A binder for this site must fit a mostly helical surface where nonpolar side chains lie among charged and amide groups, covering the former without stranding the latter away from water. The target is a putative lipoprotein from Segatella baroniae, and the binder is a nanobody. All structures and binding effects here are computed, not measured, and may be mistaken.

Target sequence: MLFKQNIFLLSLFLLATSCGHSHGDGREKVLDGFADAYFNYDFQTAAQFCSPESSKWLRYEASQMTQADVDRLASKGFGAAHSIVDVENLSDSLAQYTLDVNDYYATAALDSVGRVVDHMLFKVSLRRRNNNWEVVLDSPLRPYKPYQNK

Starting nanobody: EVQLQASGGGFVQPGGSLRLSCAASGYDFEGYSLGWFRQAPGKEREFVSAILGYSPSLTYYADSVKGRFTISRDNSKNTVYLQMNSLRAEDTATYYCAPIPGFRFKPTPERYDYWGQGTQVTVSS

Predicted complex (target, then binder):
Amino acid sequence: MLFKQNIFLLSLFLLATSCGHSHGDGREKVLDGFADAYFNYDFQTAAQFCSPESSKWLRYEASQMTQADVDRLASKGFGAAHSIVDVENLSDSLAQYTLDVNDYYATAALDSVGRVVDHMLFKVSLRRRNNNWEVVLDSPLRPYKPYQNK
Amino acid sequence: EVQLQASGGGFVQPGGSLRLSCAASGYDFEGYSLGWFRQAPGKEREFVSAILGYSPSLTYYADSVKGRFTISRDNSKNTVYLQMNSLRAEDTATYYCAPIPGFRFKPTPERYDYWGQGTQVTVSS
């Protein structure tokens, strides 16, 4: 009888499934919806994931685009993607994520020429209000440069 | 949800002009980027022109219509217009208006429920 091999394989399978963690109650779904829209310049869709007072910063970002930016985005052929590289839980109702945005089109206002970059980091804050998570923008999102020597 | 209704199509001779309208219902019209698409029989739907939400009014045109077509919007009427000048036989198609998610101007089949009825433009001598 070879019960030992079956028990060992089952134990290894159970151990292999014990990793992984999500940050709960739909917070990262809101973040992902916002980032997919925002970093692809779909500001109307991005607004639906934000606090109402954040809308002015989406309109501000739209106002900074030029016709050259539109022409380059139209020719790009593929969207930006993102991944979560850090999270800080500042309280039960406030979190800040660091995103790595890949294939990001940096506008001429952000980068003096306008170009697609392979990687760019951004910090995005979320707040829970009335049991729902939302993105909060206090300013235009700008590239995050990791802190040096502090 | 947004509902879009295209109108203003008709018959016109080559070199003529026609103005299409796209009336939108729903909230926050100023925030929508809207586009015109067209489909001739037996062909895939193709992008024609776009106008962007959230001022300024940035526009984009397919190469085949650039210099001949002009897109504009009137936010007080929740309407986008396509002024078509110097029409050619190859402009014959059904024209549709639809929301554009984030400067990806390729038609997408999964967005078909936004397309509604189109308006027929026929350019024939």

Numbering is sequential along each chain. At the start, the binder's CDR1 loop meets target Gln44, CDR2 reaches from target Phe43 to Val70, and CDR3 covers target Val70, Leu73 and Ala74. Each candidate is made by mutating the parent sequence, the best binder so far.

The first candidate, Y54W/P107K, is predicted to bind more tightly. In CDR2, Tyr54 rests against target Phe43, Arg59 and Ala62 and hydrogen bonds to Gln44. Trp54 trades that bond for packing against Gln44 and also reaches the target's Leu58, suggesting that the broader ring fills this surface better. Position 107 in CDR3 makes no lasting contact as either residue. Both mutations enter the parent sequence.

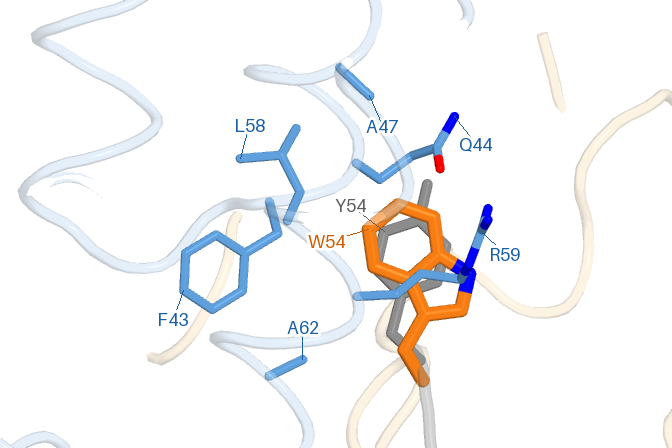
Y54W beside target Phe43, Gln44, Leu58, Arg59 and Ala62, with the old side chain gray, the new one orange and target residues blue. Dashes in these pictures mark polar contacts in a single prediction; the text goes by what most predictions agree on, which may be fewer bonds.

With L58F/F103Y, predicted affinity decreases. In CDR2, Phe58 touches the same target residues as the leucine it replaces. In CDR3, Phe103 lies against target Tyr41, Met65, Val70 and Leu73, whereas Tyr103 loses Val70. Elsewhere, binder Pro56 gains target Ser63, but binder Ser55 and Arg104 lose their contacts. A hydroxyl may suit this nonpolar patch poorly, although either mutation could be responsible.

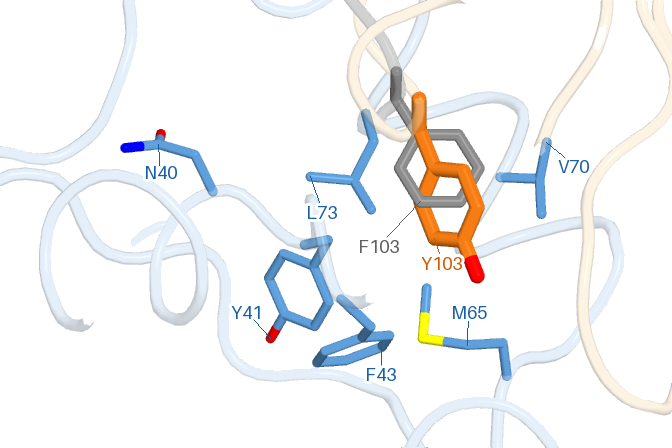
F103Y with target Tyr41, Met65, Val70 and Leu73.

The reversion W54Y is predicted to be deleterious. Tyrosine keeps target Arg59 and Ala62 but gives up Phe43, Gln44 and Leu58. Because binder Lys107 stays in place, this comparison shows that the tryptophan contributes in its own right.

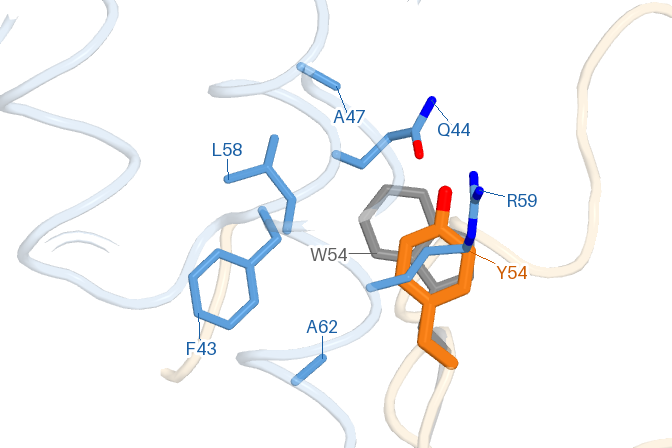
W54Y with target Phe43, Gln44, Leu58, Arg59 and Ala62.

W54M/F103M is computed to be strongly unfavorable. The binder can no longer be placed reliably, so its new contacts are unknown. Methionine is hydrophobic but flexible, and may be a poor substitute for a flat, rigid ring at one or both positions.

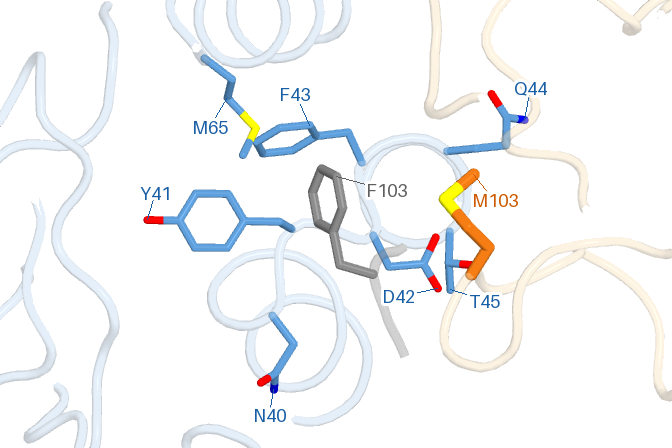
F103M laid onto the parent's pose, near target Tyr41, Phe43 and Met65.

P109A, in CDR3, is predicted to be beneficial and is carried forward. Neither proline nor alanine has a stable contact with the target here, so the contacts do not explain the gain. Removing proline's backbone constraint might help the loop settle.

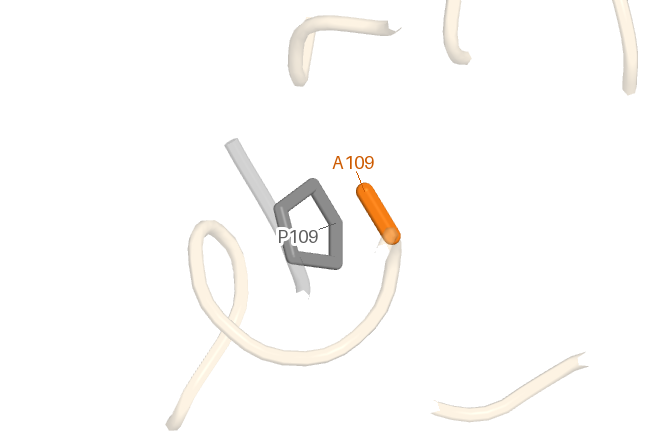
P109A, with no target residue close enough to be drawn.

The G31Y candidate is predicted to bind more weakly. Gly31 in CDR1 only grazes target Gln44. Tyr31 makes a hydrogen bond to target Arg59, but binder Asp28 loses both its hydrogen bond and its packing with Gln44. The new bond apparently does not repay the disturbance of adding a large ring.

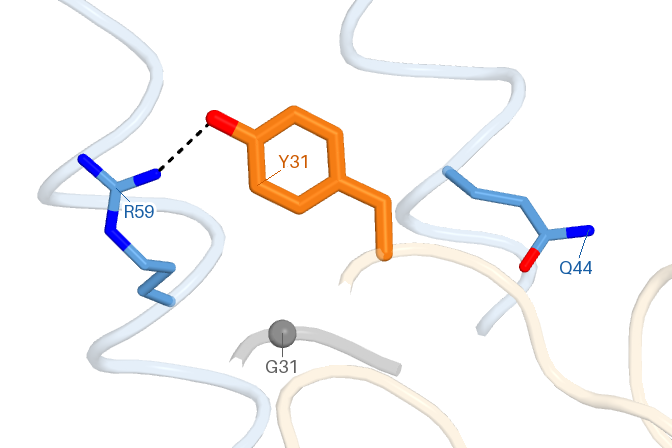
G31Y with target Gln44 and Arg59.

For W54I/F103V, predicted affinity decreases sharply. The parent's rings cover two target patches, one around Phe43 and Ala62, the other around Met65 and Leu73. With smaller, branched side chains at both positions, no dependable binding geometry emerges, perhaps because too little packing surface remains.

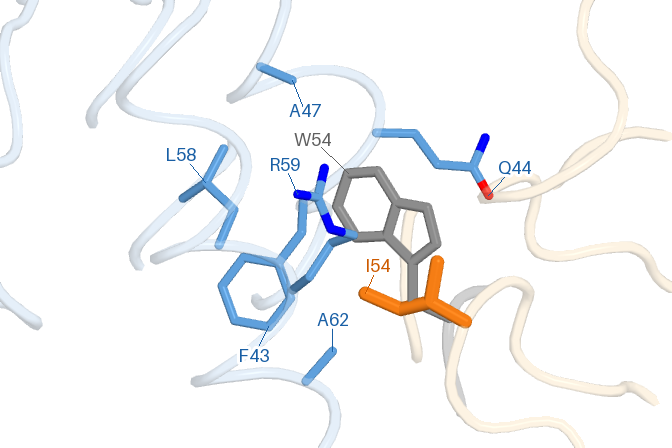
W54I with target Phe43, Leu58, Arg59 and Ala62.

L58V/T59I, in CDR2, is predicted to be highly deleterious. Binder Leu58 spans target Met65, Thr66, Gln67 and Val70, while the shorter valine reaches only Val70. Ile59 preserves the hydrogen bond to target Gln67, which uses the binder's backbone. The binder shifts, its Phe105 gaining target Val70 and its Asp28 leaving target Gln44. Lost reach at position 58 is a plausible cause, though it is not isolated.

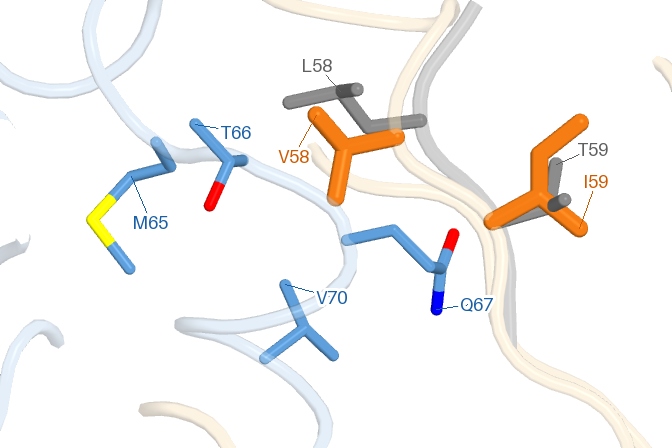
L58V/T59I with target Met65, Thr66, Gln67 and Val70, the old binder laid onto the new pose.

F103V alone is predicted to be neutral, and the parent sequence stays unchanged. Of phenylalanine's target partners, valine retains only Leu73. However, the binder moves so that its Pro99 meets target Ile7 and its Phe105 meets target Val70, which may compensate. This suggests that the earlier W54I/F103V loss depends on W54I, alone or in combination.

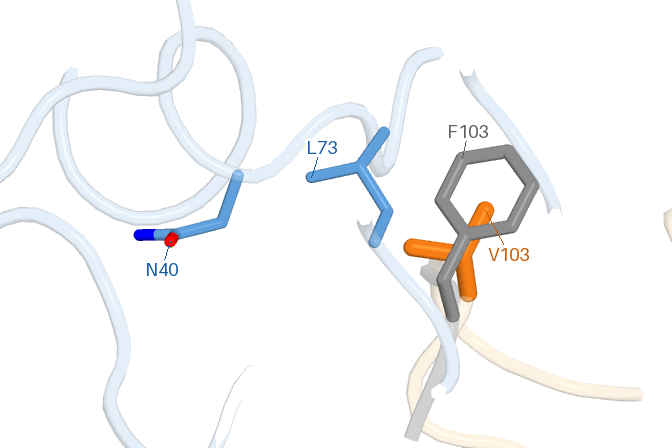
F103V with target Asn40 and Leu73, the old binder laid onto the new pose.

The pair F103W/F105M is computed to be unfavorable. Trp103 hydrogen bonds to the backbone of target Val70 and lies against Val70, Leu73 and Ala74, but leaves Tyr41 and Met65. Met105 touches target Ala74, as Phe105 does. The larger ring seems unable to sit where phenylalanine sits.

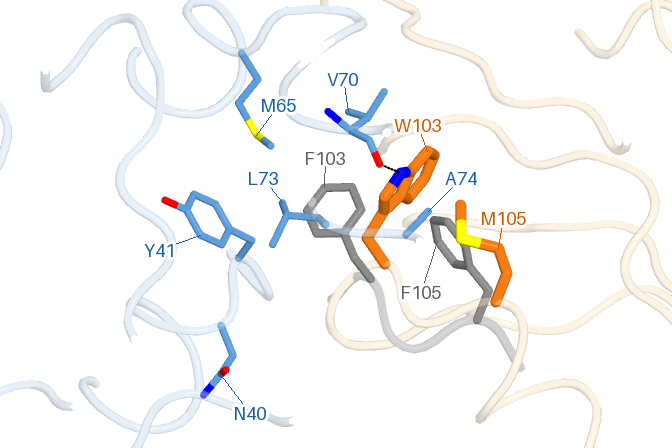
F103W/F105M with target Tyr41, Met65, Val70, Leu73 and Ala74.

With R104K, predicted affinity increases, and lysine joins the parent sequence. Arg104 in CDR3 only brushes target Asn40 and Gly79, and Lys104 has no persistent partner. The positive charge is conserved while the binder's placement changes, and no new contact accounts for the improvement.

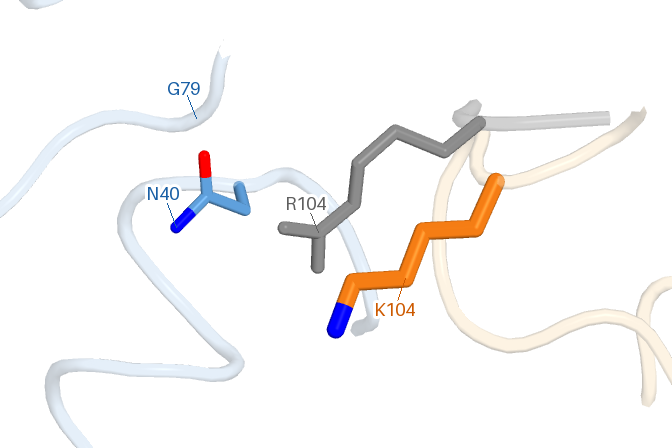
R104K with target Asn40 and Gly79.

W54Y/I100V is predicted to bind more weakly than this new parent. Tyr54 again holds only target Arg59 and Ala62, losing Phe43, Gln44 and Leu58. Position 100 in CDR3 has no regular contact before or after. The result agrees with the single reversion, although Val100 could also contribute.

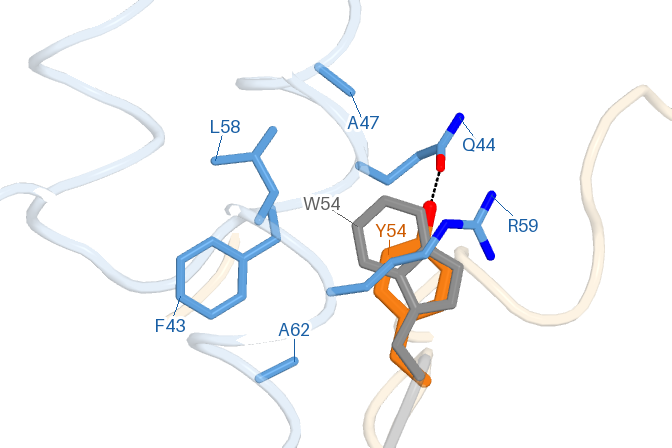
W54Y with target Phe43, Gln44, Leu58, Arg59 and Ala62.

T59S/F103K is predicted to be severely deleterious. The modelled complex is too uncertain to show what becomes of Thr59's backbone bond or Phe103's packing. Lysine would bring a charge to the patch around target Met65, Val70 and Leu73, where shedding water is probably costly, but the serine's share is unknown.

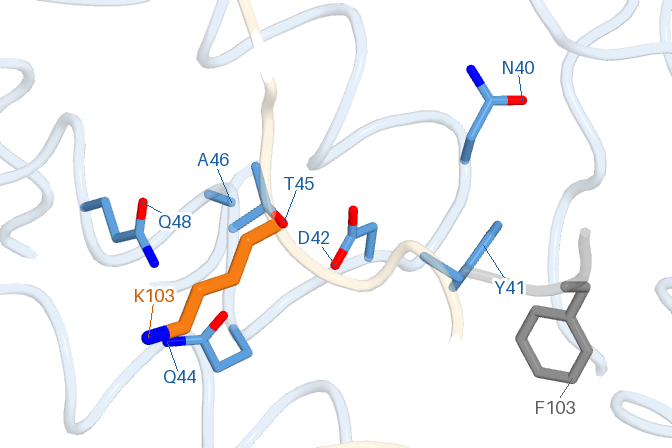
F103K laid onto the parent's pose, near target Asn40, Tyr41 and Asp42.

For S55Y, in CDR2, predicted affinity decreases. Ser55 hydrogen bonds to the backbone of target Ala62, whereas Tyr55 rests against target Ser63 instead. Binder Asp28 gains a salt bridge to target Arg59, and the backbone of binder Tyr32 bonds to target Gln44, yet these seem not to offset the loss of a compact polar contact.

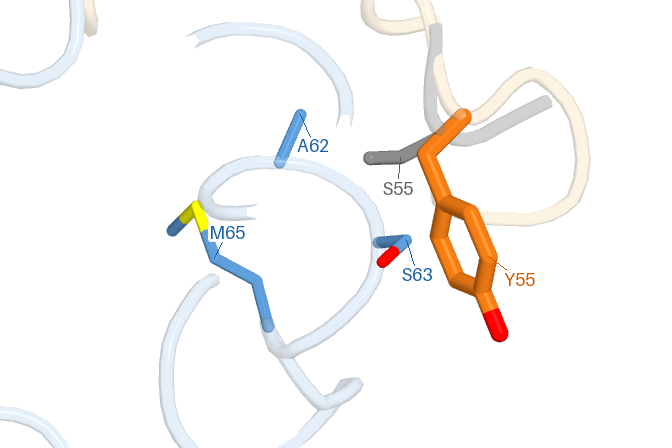
S55Y with target Ala62, Ser63 and Met65.

The CDR3 candidate P101G/F103A is predicted to bind far more weakly. Position 101 remains at the fringe, near target Asp42 and now Asn40. Ala103 touches target Asn40 and Leu73 and forms a hydrogen bond with Asn40, backbone to backbone, but loses Tyr41, Met65 and Val70. Reduced packing and glycine's added flexibility may both contribute.

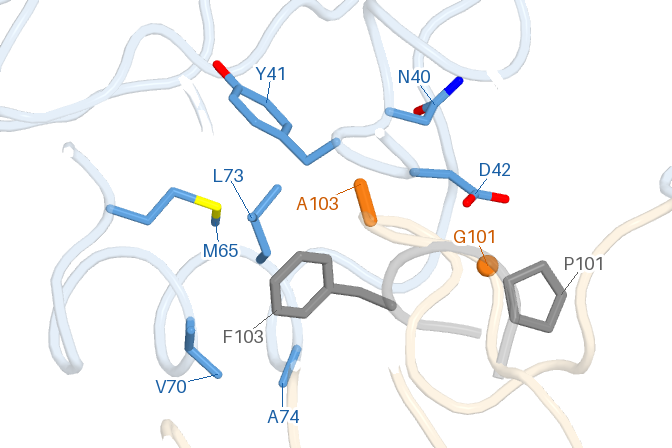
P101G/F103A with target Asn40, Tyr41, Asp42, Met65, Val70 and Leu73.

F103W on its own is computed to be strongly unfavorable. Tryptophan keeps target Tyr41, Val70 and Leu73 but loses Met65, while binder Tyr60 gains target Asp71. Since valine also loses Met65 with no predicted penalty, the likelier problem is the bulk or shape of the indole ring.

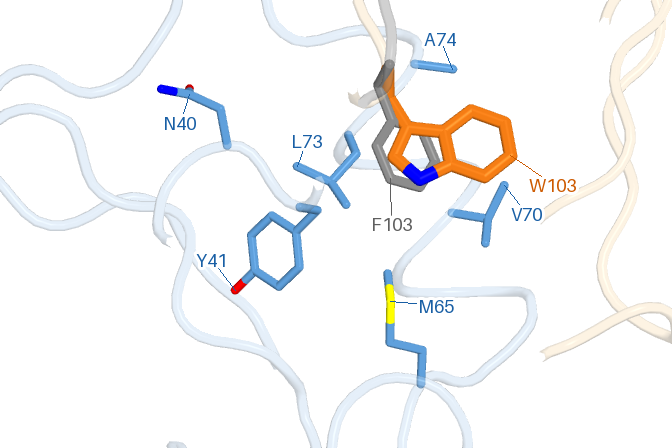
F103W with target Tyr41, Met65, Val70 and Leu73.

S33T/S55N is predicted to be beneficial, and both mutations are kept. Asn55 maintains serine's hydrogen bond to the backbone of target Ala62, and position 33 in CDR1 makes no sustained contact either way. The unchanged contacts leave the gain unexplained, and neither mutation can be credited alone.

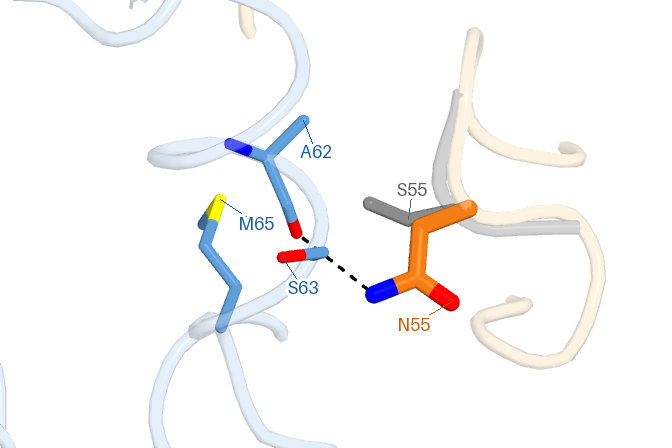
S55N with target Ala62, Ser63 and Met65.

This candidate is the best overall. It carries S33T/Y54W/S55N/R104K/P107K/P109A, has a confidently modelled interface, and is predicted to bind far more tightly than the starting nanobody.

Final sequence: EVQLQASGGGFVQPGGSLRLSCAASGYDFEGYTLGWFRQAPGKEREFVSAILGWNPSLTYYADSVKGRFTISRDNSKNTVYLQMNSLRAEDTATYYCAPIPGFKFKKTAERYDYWGQGTQVTVSS

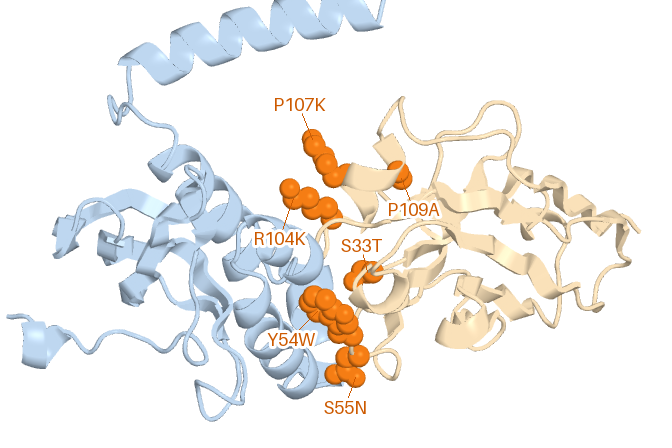
The final complex, with the target pale blue, the binder pale orange and side chains that differ from the start as orange spheres.

The predictions favor an interface carried by CDR2 and CDR3, with hydrophobic side chains sized to each patch. Binder position 54 prefers tryptophan, spread across target Phe43, Gln44, Leu58, Arg59 and Ala62. Leucine at binder position 58 covers target Met65, Thr66, Gln67 and Val70. Phenylalanine at 103 fits target Tyr41, Met65, Val70 and Leu73, although valine is tolerated with a shift in placement. A compact polar residue at 55 bonds to the backbone of target Ala62, and the backbone of binder Thr59 bonds to target Gln67. Around these, binder Tyr32 meets target Gln44, while binder Leu52, Tyr60 and Phe105 together cover target Val70 and Ala74. Lysine at 104 and alanine at 109 are favored without steady contact.

The predictions argue against tyrosine at 31, 54 or 55 and tryptophan at 103. With less certainty, because the mutations come in pairs, they also discourage aliphatic residues at 54, a shorter side chain at 58, and a polar, charged or very small one at 103.